The target is the chaperone protein TorD from Gammaproteobacteria.

Target sequence: MQAPVTQFNQAVAALQQRPDARLELAADFAGLFLMTEKSAALPYASCYQPESSRFKQEQSAQMKALLAQTGMEVNGSFSEPEDHIAVILELLSRLNFALTETEAPSQKLFELRNDVLSRSLSWLPEFNQRCIRHDGFGFYAALSTLLLALLRLDASTSPH

Starting binder sequence: MTKEEAYVRDKIYRIHMTSFYDPDFFPKNSPQFDPNIPFDEKIETPDDLLKVFDKLLQELLDLLN

In silico complex, binder last:
């Protein structure tokens, strides 16, 4: 965890030295996450699968089922597909809280959390590499590196 | 999983969610902010982000130790 934190801190410090940091971040965001070219790092699990249209439907359906099993509602103001990294992180947060509500955590809850972590770790390394390759400023590269390290830590320290 | 661990992870996740979803993250904590999960730091400058991340990550490492 120290090396990713140090890299992230260095990237944030670099932002403080630039007069147009917000504009530069917006340009990097658009090039990484909004472009349709092969060089983009789209933040969707389905974009890192061999047959994106079929796997995209399967990934969204699986995430929708996981959300339903946890009793979660996606707010109507959030319009991204269920396999977007933001939806995945919201699901992980909700699963973490569900595990705090019992003295003897449900085996189903542990299995669901482990499944979400495993699915995320199957594609986030490639997402991270694309961020590193295409991020001109380096902030999103450092941020994705930190997220990957955090989720790997969570997978290795699971109570089960 | 303790409630403390869940809150620290949620705060870290929300910073990541905001950053990957909203490019103007420095004046906002998260566009999907959940008022039932308090976020007690305002992140308006890059220095605020450094302080919040260092604090949250150290809290998580302490809880896992």
């Amino acid at each position: 965890m120290q090396a990713p934190v140090t890299q992230f801190n260095q990237a944030v410090a670099a932002l403080q030295q630039r007069p147009d940091a917000r504009l530069e971040l917006a340009a990097d965001f658009a090039g990484l996450f909004l472009m349709t070219e092969k060089s983009a790092a789209l933040p969707y699990a389905s974009c890192y699968q061999p047959e994106s249209s079929r796997f995209k439907q399967e990934q969204s359906a699986q995430m929708k089922a996981l959300l339903a099993q946890t009793g979660m509602e996606v707010n109507g103001s959030f319009s991204e597909p269920e396999d977007h990294i933001a939806v995945i992180l919201e699901l992980l947060s909700r699963l973490n809280f569900a595990l705090t509500e019992t003295e003897a955590p449900s085996q189903k809850l542990f299995e669901l959390r482990n499944d979400v972590l495993s699915r995320s770790l199957s594609w986030l390394p490639e997402f991270n590499q694309r961020c590193i390759r295409h991020d001109g400023f380096g902030f999103y590269a450092a941020l994705s590196t930190l997220l990957l390290a955090l989720l790997r830590l969570d997978a290795s320290t699971s109570p089960h | 999983m303790t409630k403390e661990e869940a809150y620290v992870r949620d705060k870290i996740y929300r910073i990541h969610m905001t950053s990957f979803y909203d490019p103007d993250f420095f004046p906002k904590n998260s566009p999907q902010f959940d008022p039932n999960i308090p976020f007690d730091e305002k992140i308006e400058t890059p220095d605020d982000l450094l302080k919040v991340f260092d604090k949250l990550l150290q809290e998580l490492l302490d809880l896992l130790n």

All structures and shifts in binding described here are computed predictions, not experimental observations.

## Variant 1: Ser19Asp

Ser19, in the binder's first helix, rests against target Leu143. What does Ser19Asp do to the starting design, our first template?

Result: The variant ranks about level with the template, which stays. The binder shifts, Asp19 meets target Phe29, and binder Tyr13 loses its hydrogen bond to target Asp154. Contacts gained and lost may cancel out.

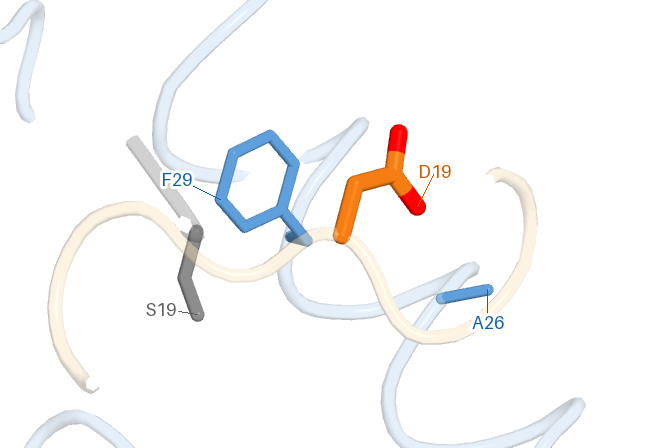
Ser19Asp near target Ala26 and Phe29, with the old binder laid onto the new pose (old side chain gray, new one orange, target residues blue). Only one of the repeated predictions is pictured each time, with dashes for its possible hydrogen bonds; only those that persist from model to model count as bonds in the text.

## Variant 2: His16Met

The binder's His16, in helix 1, touches target Leu143 and Leu147 and hydrogen-bonds to the Leu143 backbone. How does His16Met fare?

Result: The modelled interaction gets stronger, and the change is kept. Met16 lies against target Leu143, Leu146, Leu147 and Leu150. A flexible, nonpolar side chain probably suits this leucine patch well enough to outweigh the lost hydrogen bond.

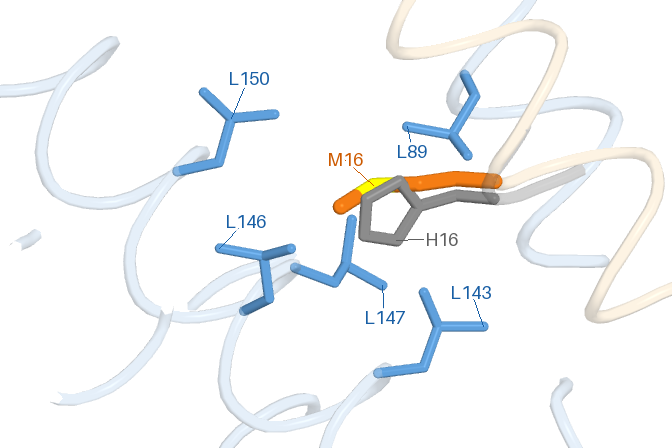
His16Met with target Leu89, Leu143, Leu146, Leu147 and Leu150.

## Variant 3: Leu49Tyr

In the binder's second helix, Leu49 contacts target Phe8 and Phe139. What follows from Leu49Tyr?

Result: The ranking hardly moves, so Leu49 stays. Tyrosine meets the same two rings, apparently adding little to what leucine supplies.

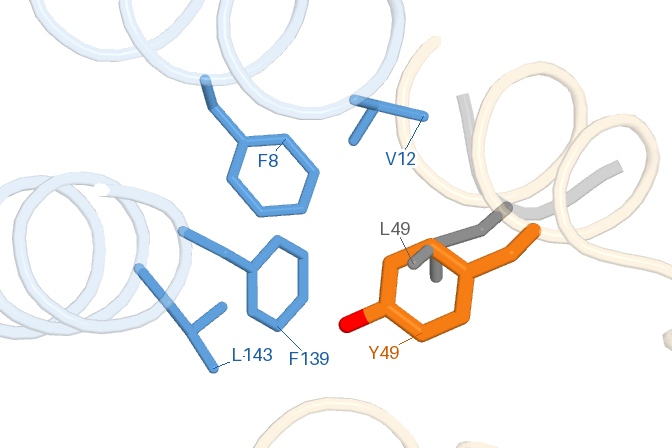
Leu49Tyr beside target Phe8, Val12, Phe139 and Leu143.

## Variant 4: Met1Ser

The binder's N-terminal Met1 leans on target Asn96, Leu99 and Thr100. Does Met1Ser matter?

Result: The two designs score alike, and the template stands. Serine only grazes Thr100, suggesting that the packing at this end contributes little.

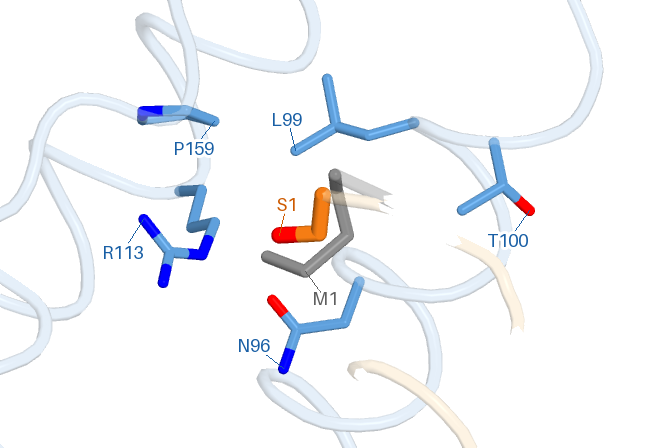
Met1Ser with target Asn96, Leu99, Thr100, Arg113 and Pro159.

## Variant 5: Met17Ala

Met17, in binder helix 1, sits against target Ala86. What happens with Met17Ala?

Result: This variant scores above the template and replaces it. Ala17 still touches Ala86, so the contacts do not explain the gain. Methionine may have been awkward to accommodate here.

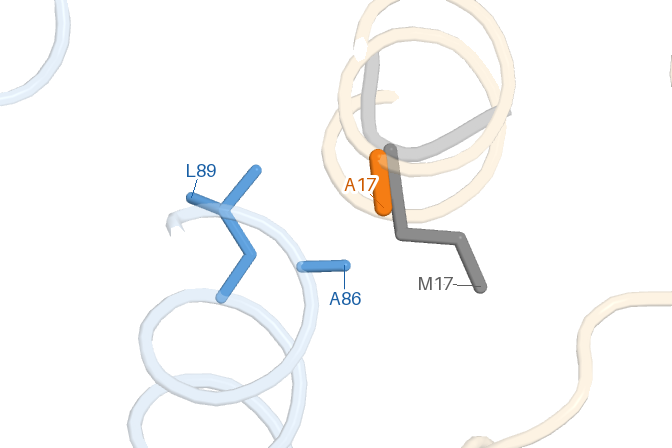
Met17Ala facing target Ala86 and Leu89.

## Variant 6: Glu44Asp

Glu44, in the loop between the binder's helices, brushes target Arg22. How does the shorter acid of Glu44Asp compare?

Result: The modelled interaction is essentially unchanged, and Glu44 remains. Asp44 makes a backbone hydrogen bond to Arg22, which may be worth little where water can compete.

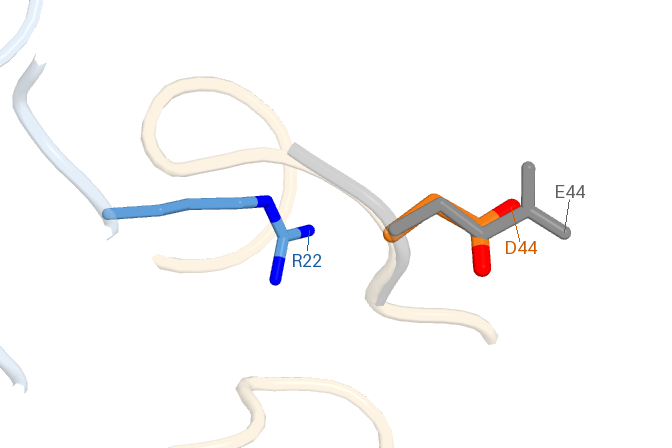
Glu44Asp next to target Arg22.

## Variant 7: Asp10Leu and Phe26Tyr

In binder helix 1, Asp10 hydrogen-bonds to target Ser93 and touches Phe97, while Phe26 in the binder's loop contacts target Arg22. What do Asp10Leu and Phe26Tyr do together?

Result: The pair ranks alongside the template, and neither change is kept. Leu10 packs against Ser93 and Phe97 without the hydrogen bond, and Tyr26 has no lasting target contact. Both changes could be neutral, or they could offset each other.

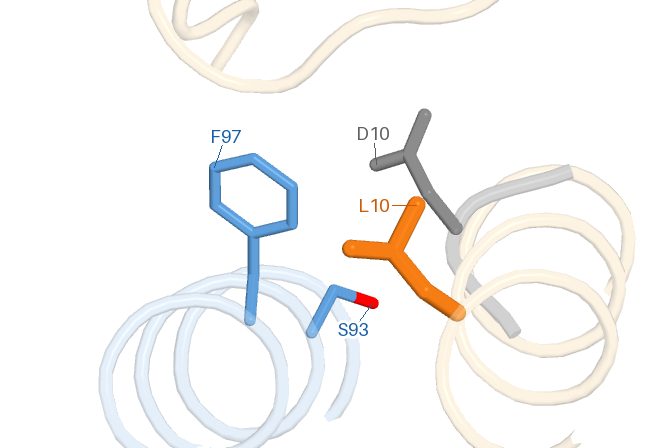
Asp10Leu with target Ser93 and Phe97.

## Variant 8: Asp10Phe

Binder Asp10 thus still meets target Ser93 and Phe97. What is the effect of Asp10Phe alone?

Result: The variant ranks higher and becomes the template. Phe10 covers target Ser93, Asn96 and Phe97, and binder Lys3 gains a salt bridge to target Glu103. A broad ring plausibly fits beside Phe97 better than a small, charged group does.

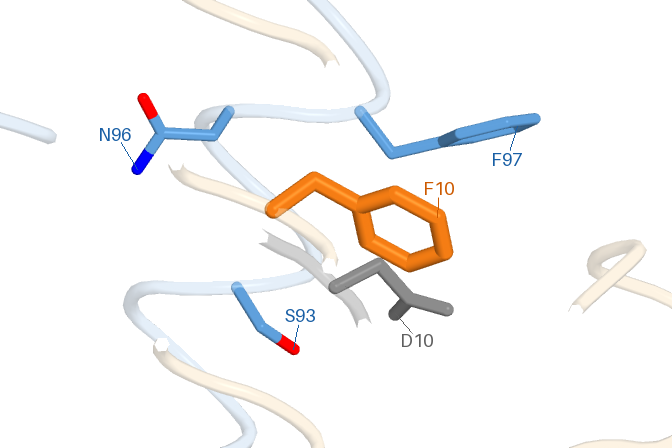
Asp10Phe with target Ser93, Asn96 and Phe97.

## Variant 9: Tyr13Leu

Tyr13, in binder helix 1, contacts target Leu92, Ser93, Asn96 and Leu151 and hydrogen-bonds to Asp154. Where does Tyr13Leu rank?

Result: It comes out about even, and Tyr13 is retained. Leu13 reaches only Leu92 and Ser93. New packing elsewhere, including binder Met16 on target Leu150 and binder Phe20 on target Leu89, may compensate.

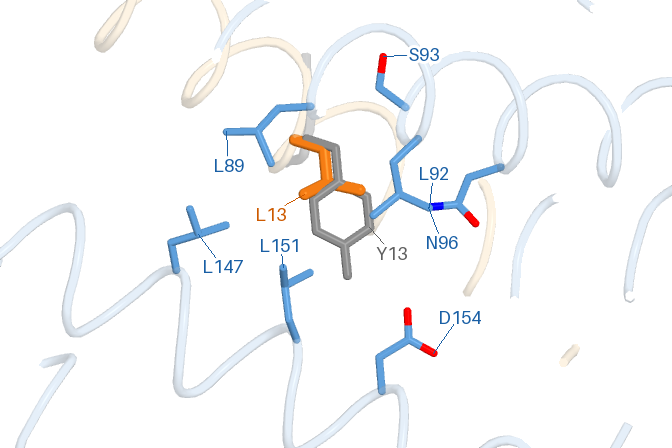
Tyr13Leu among target Leu89, Leu92, Ser93, Asn96, Leu147, Leu151 and Asp154.

## Variant 10: Ser19Met and Leu57Gln

Binder Ser19 now only skims target Phe29, Tyr140 and Leu143, while Leu57 in binder helix 2 rests on target Leu146 and Leu150. How does combining Ser19Met with Leu57Gln turn out?

Result: The modelled interaction gets stronger, and both changes enter the template. Met19 packs against target Phe8, Phe139 and Leu143 and makes a backbone hydrogen bond to Tyr140. Gln57 has only glancing contact with target Val5, Phe8 and Leu146. Better nonpolar packing at position 19 is a possible cause, but this variant cannot separate the two changes.

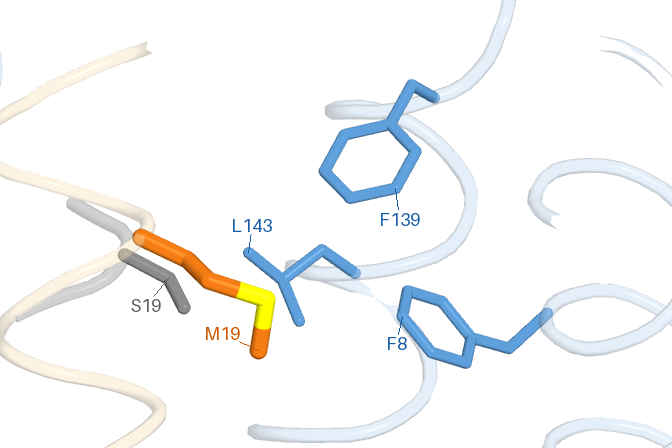
Ser19Met with target Phe8, Phe139 and Leu143.

## Variant 11: Asp54Gln and Gln57Leu

In binder helix 2, Asp54 just reaches target Asn9, and Gln57 grazes target Val5, Phe8 and Leu146. What comes of Asp54Gln plus Gln57Leu?

Result: The variant scores on a par with the template, so neither is adopted. Gln54 hydrogen-bonds to Asn9 and touches target Val12, while Leu57 meets Phe8 and Leu146. These added contacts seem to carry little weight.

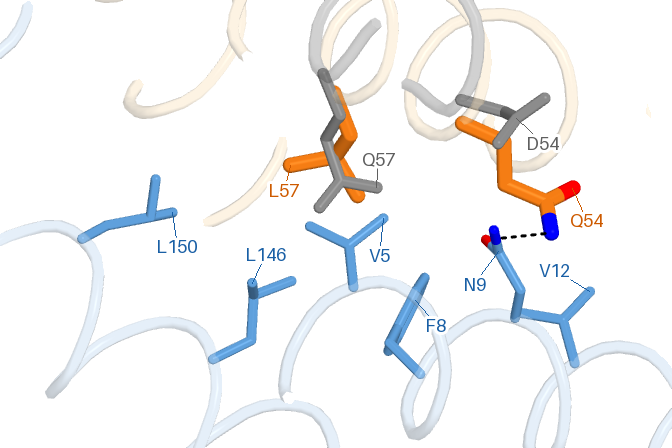
Asp54Gln and Gln57Leu with target Val5, Phe8, Asn9, Val12, Leu146 and Leu150.

## Variant 12: Asp22Glu

Asp22, in the binder's loop, lightly touches target Phe29. What does the extra methylene of Asp22Glu do?

Result: The modelled interaction gets weaker, and Asp22 stays. Glu22 touches Phe29 just as lightly, but backbone hydrogen bonds from binder Met19 to target Tyr140 and from binder Pro23 to target Arg22 disappear. Binder Phe20 also loses contact with Tyr140. The shorter aspartate may help shape the backbone where helix 1 ends.

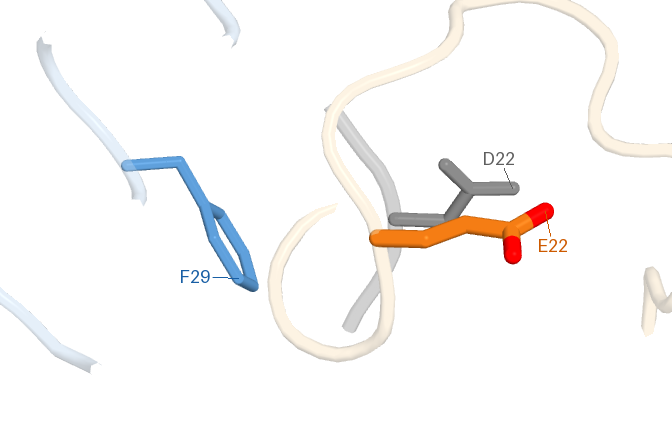
Asp22Glu near target Phe29.

## Variant 13: Asp54Gln

Binder Asp54 makes marginal contact with target Asn9. How does Asp54Gln do by itself?

Result: There is no real difference in rank, and the template holds. Gln54 again hydrogen-bonds to Asn9 and meets target Val12, perhaps merely replacing interactions with water.

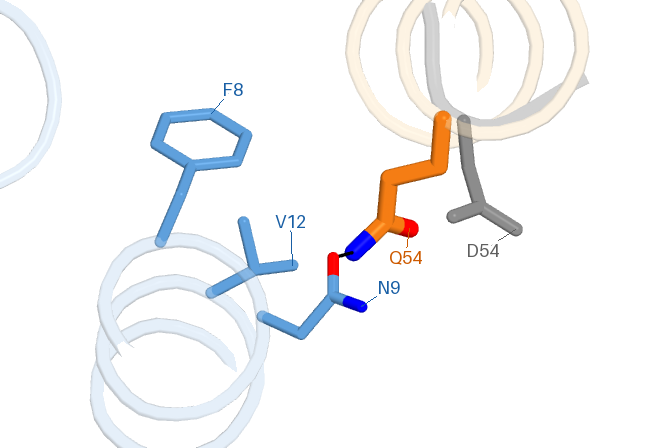
Asp54Gln with target Phe8, Asn9 and Val12.

## Variant 14: Gln57Leu

Binder Gln57 sits loosely by target Val5, Phe8 and Leu146. What if Gln57Leu alone restores the original residue?

Result: The variant scores about the same, so Gln57 remains. Leu57 regains target Leu146 and Leu150, apparently to little effect. Since either residue serves here, the gain in variant 10 most likely comes from Ser19Met.

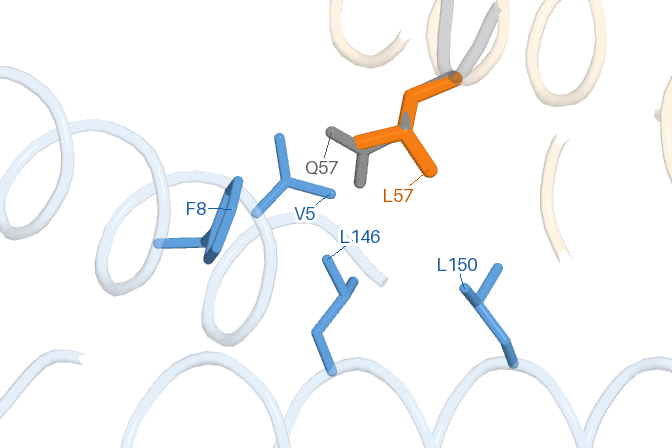
Gln57Leu with target Val5, Phe8, Leu146 and Leu150.

## Variant 15: Met19Trp

Binder Met19 nestles among target Phe8, Phe139 and Leu143, with a backbone hydrogen bond to Tyr140. How does Met19Trp compare?

Result: It scores below the template and is dropped. Trp19 keeps those contacts, but in the binder's loop Pro23 loses its hydrogen bond to target Arg22, and Phe25 leaves target Arg22 and Phe139. The bulky, rigid ring may displace the loop.

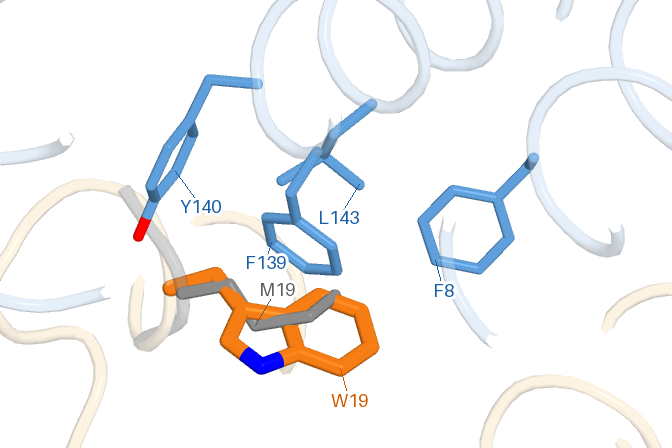
Met19Trp with target Phe8, Phe139, Tyr140 and Leu143.

## Variant 16: Ala17Leu

Ala17, in binder helix 1, now contacts target Ala86 and Leu89. What does Ala17Leu bring?

Result: The modelled interaction holds steady, and Ala17 stays. Leu17 keeps both partners and adds target Glu90, while binder Phe20 loses target Leu89. Because leucine is tolerated, size alone probably does not explain why methionine ranks lower here.

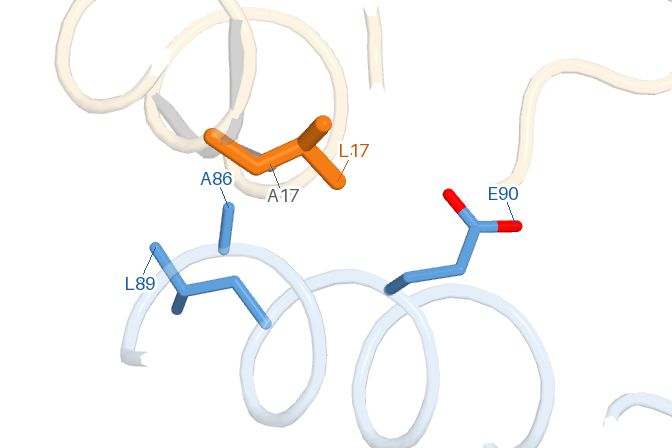
Ala17Leu with target Ala86, Leu89 and Glu90.

## The final design

The best design overall is variant 10, which carries Asp10Phe, His16Met, Met17Ala, Ser19Met and Leu57Gln. It ranks far higher than the start, and its interface is predicted with confidence.

Final binder sequence: MTKEEAYVRFKIYRIMATMFYDPDFFPKNSPQFDPNIPFDEKIETPDDLLKVFDKLQQELLDLLN

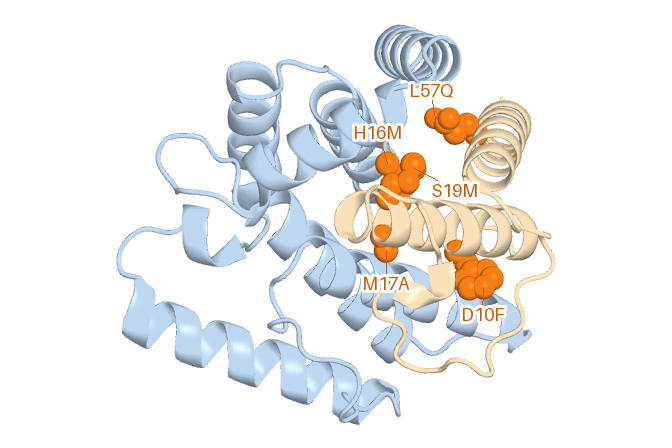
The final complex, with the target pale blue, the binder pale orange and side chains that differ from the start as orange spheres.

## What TorD wants from a binder

The predictions favor a largely nonpolar face on binder helix 1. They prefer an aromatic ring at position 10 beside target Phe97, and flexible methionines at 16, on the target's leucine patch, and at 19, against target Phe8, Phe139 and Leu143. Alanine or leucine suits position 17.

Binder Phe20, never varied, sits in a broad hydrophobic pocket that includes target Phe33, Phe127 and Tyr140. Binder Arg9 and Arg14, also untested, form salt bridges with target Asp154 and Glu90, respectively. Binder position 13 accepts tyrosine or leucine, and the changes tried at 1, 44, 49, 54 and 57 make little difference.

In the binder, the predictions argue against aspartate at 10, histidine at 16, methionine at 17 and small polar residues at 19. They also disfavor tryptophan at 19 and glutamate at 22, both of which keep their own contacts while neighboring residues lose theirs.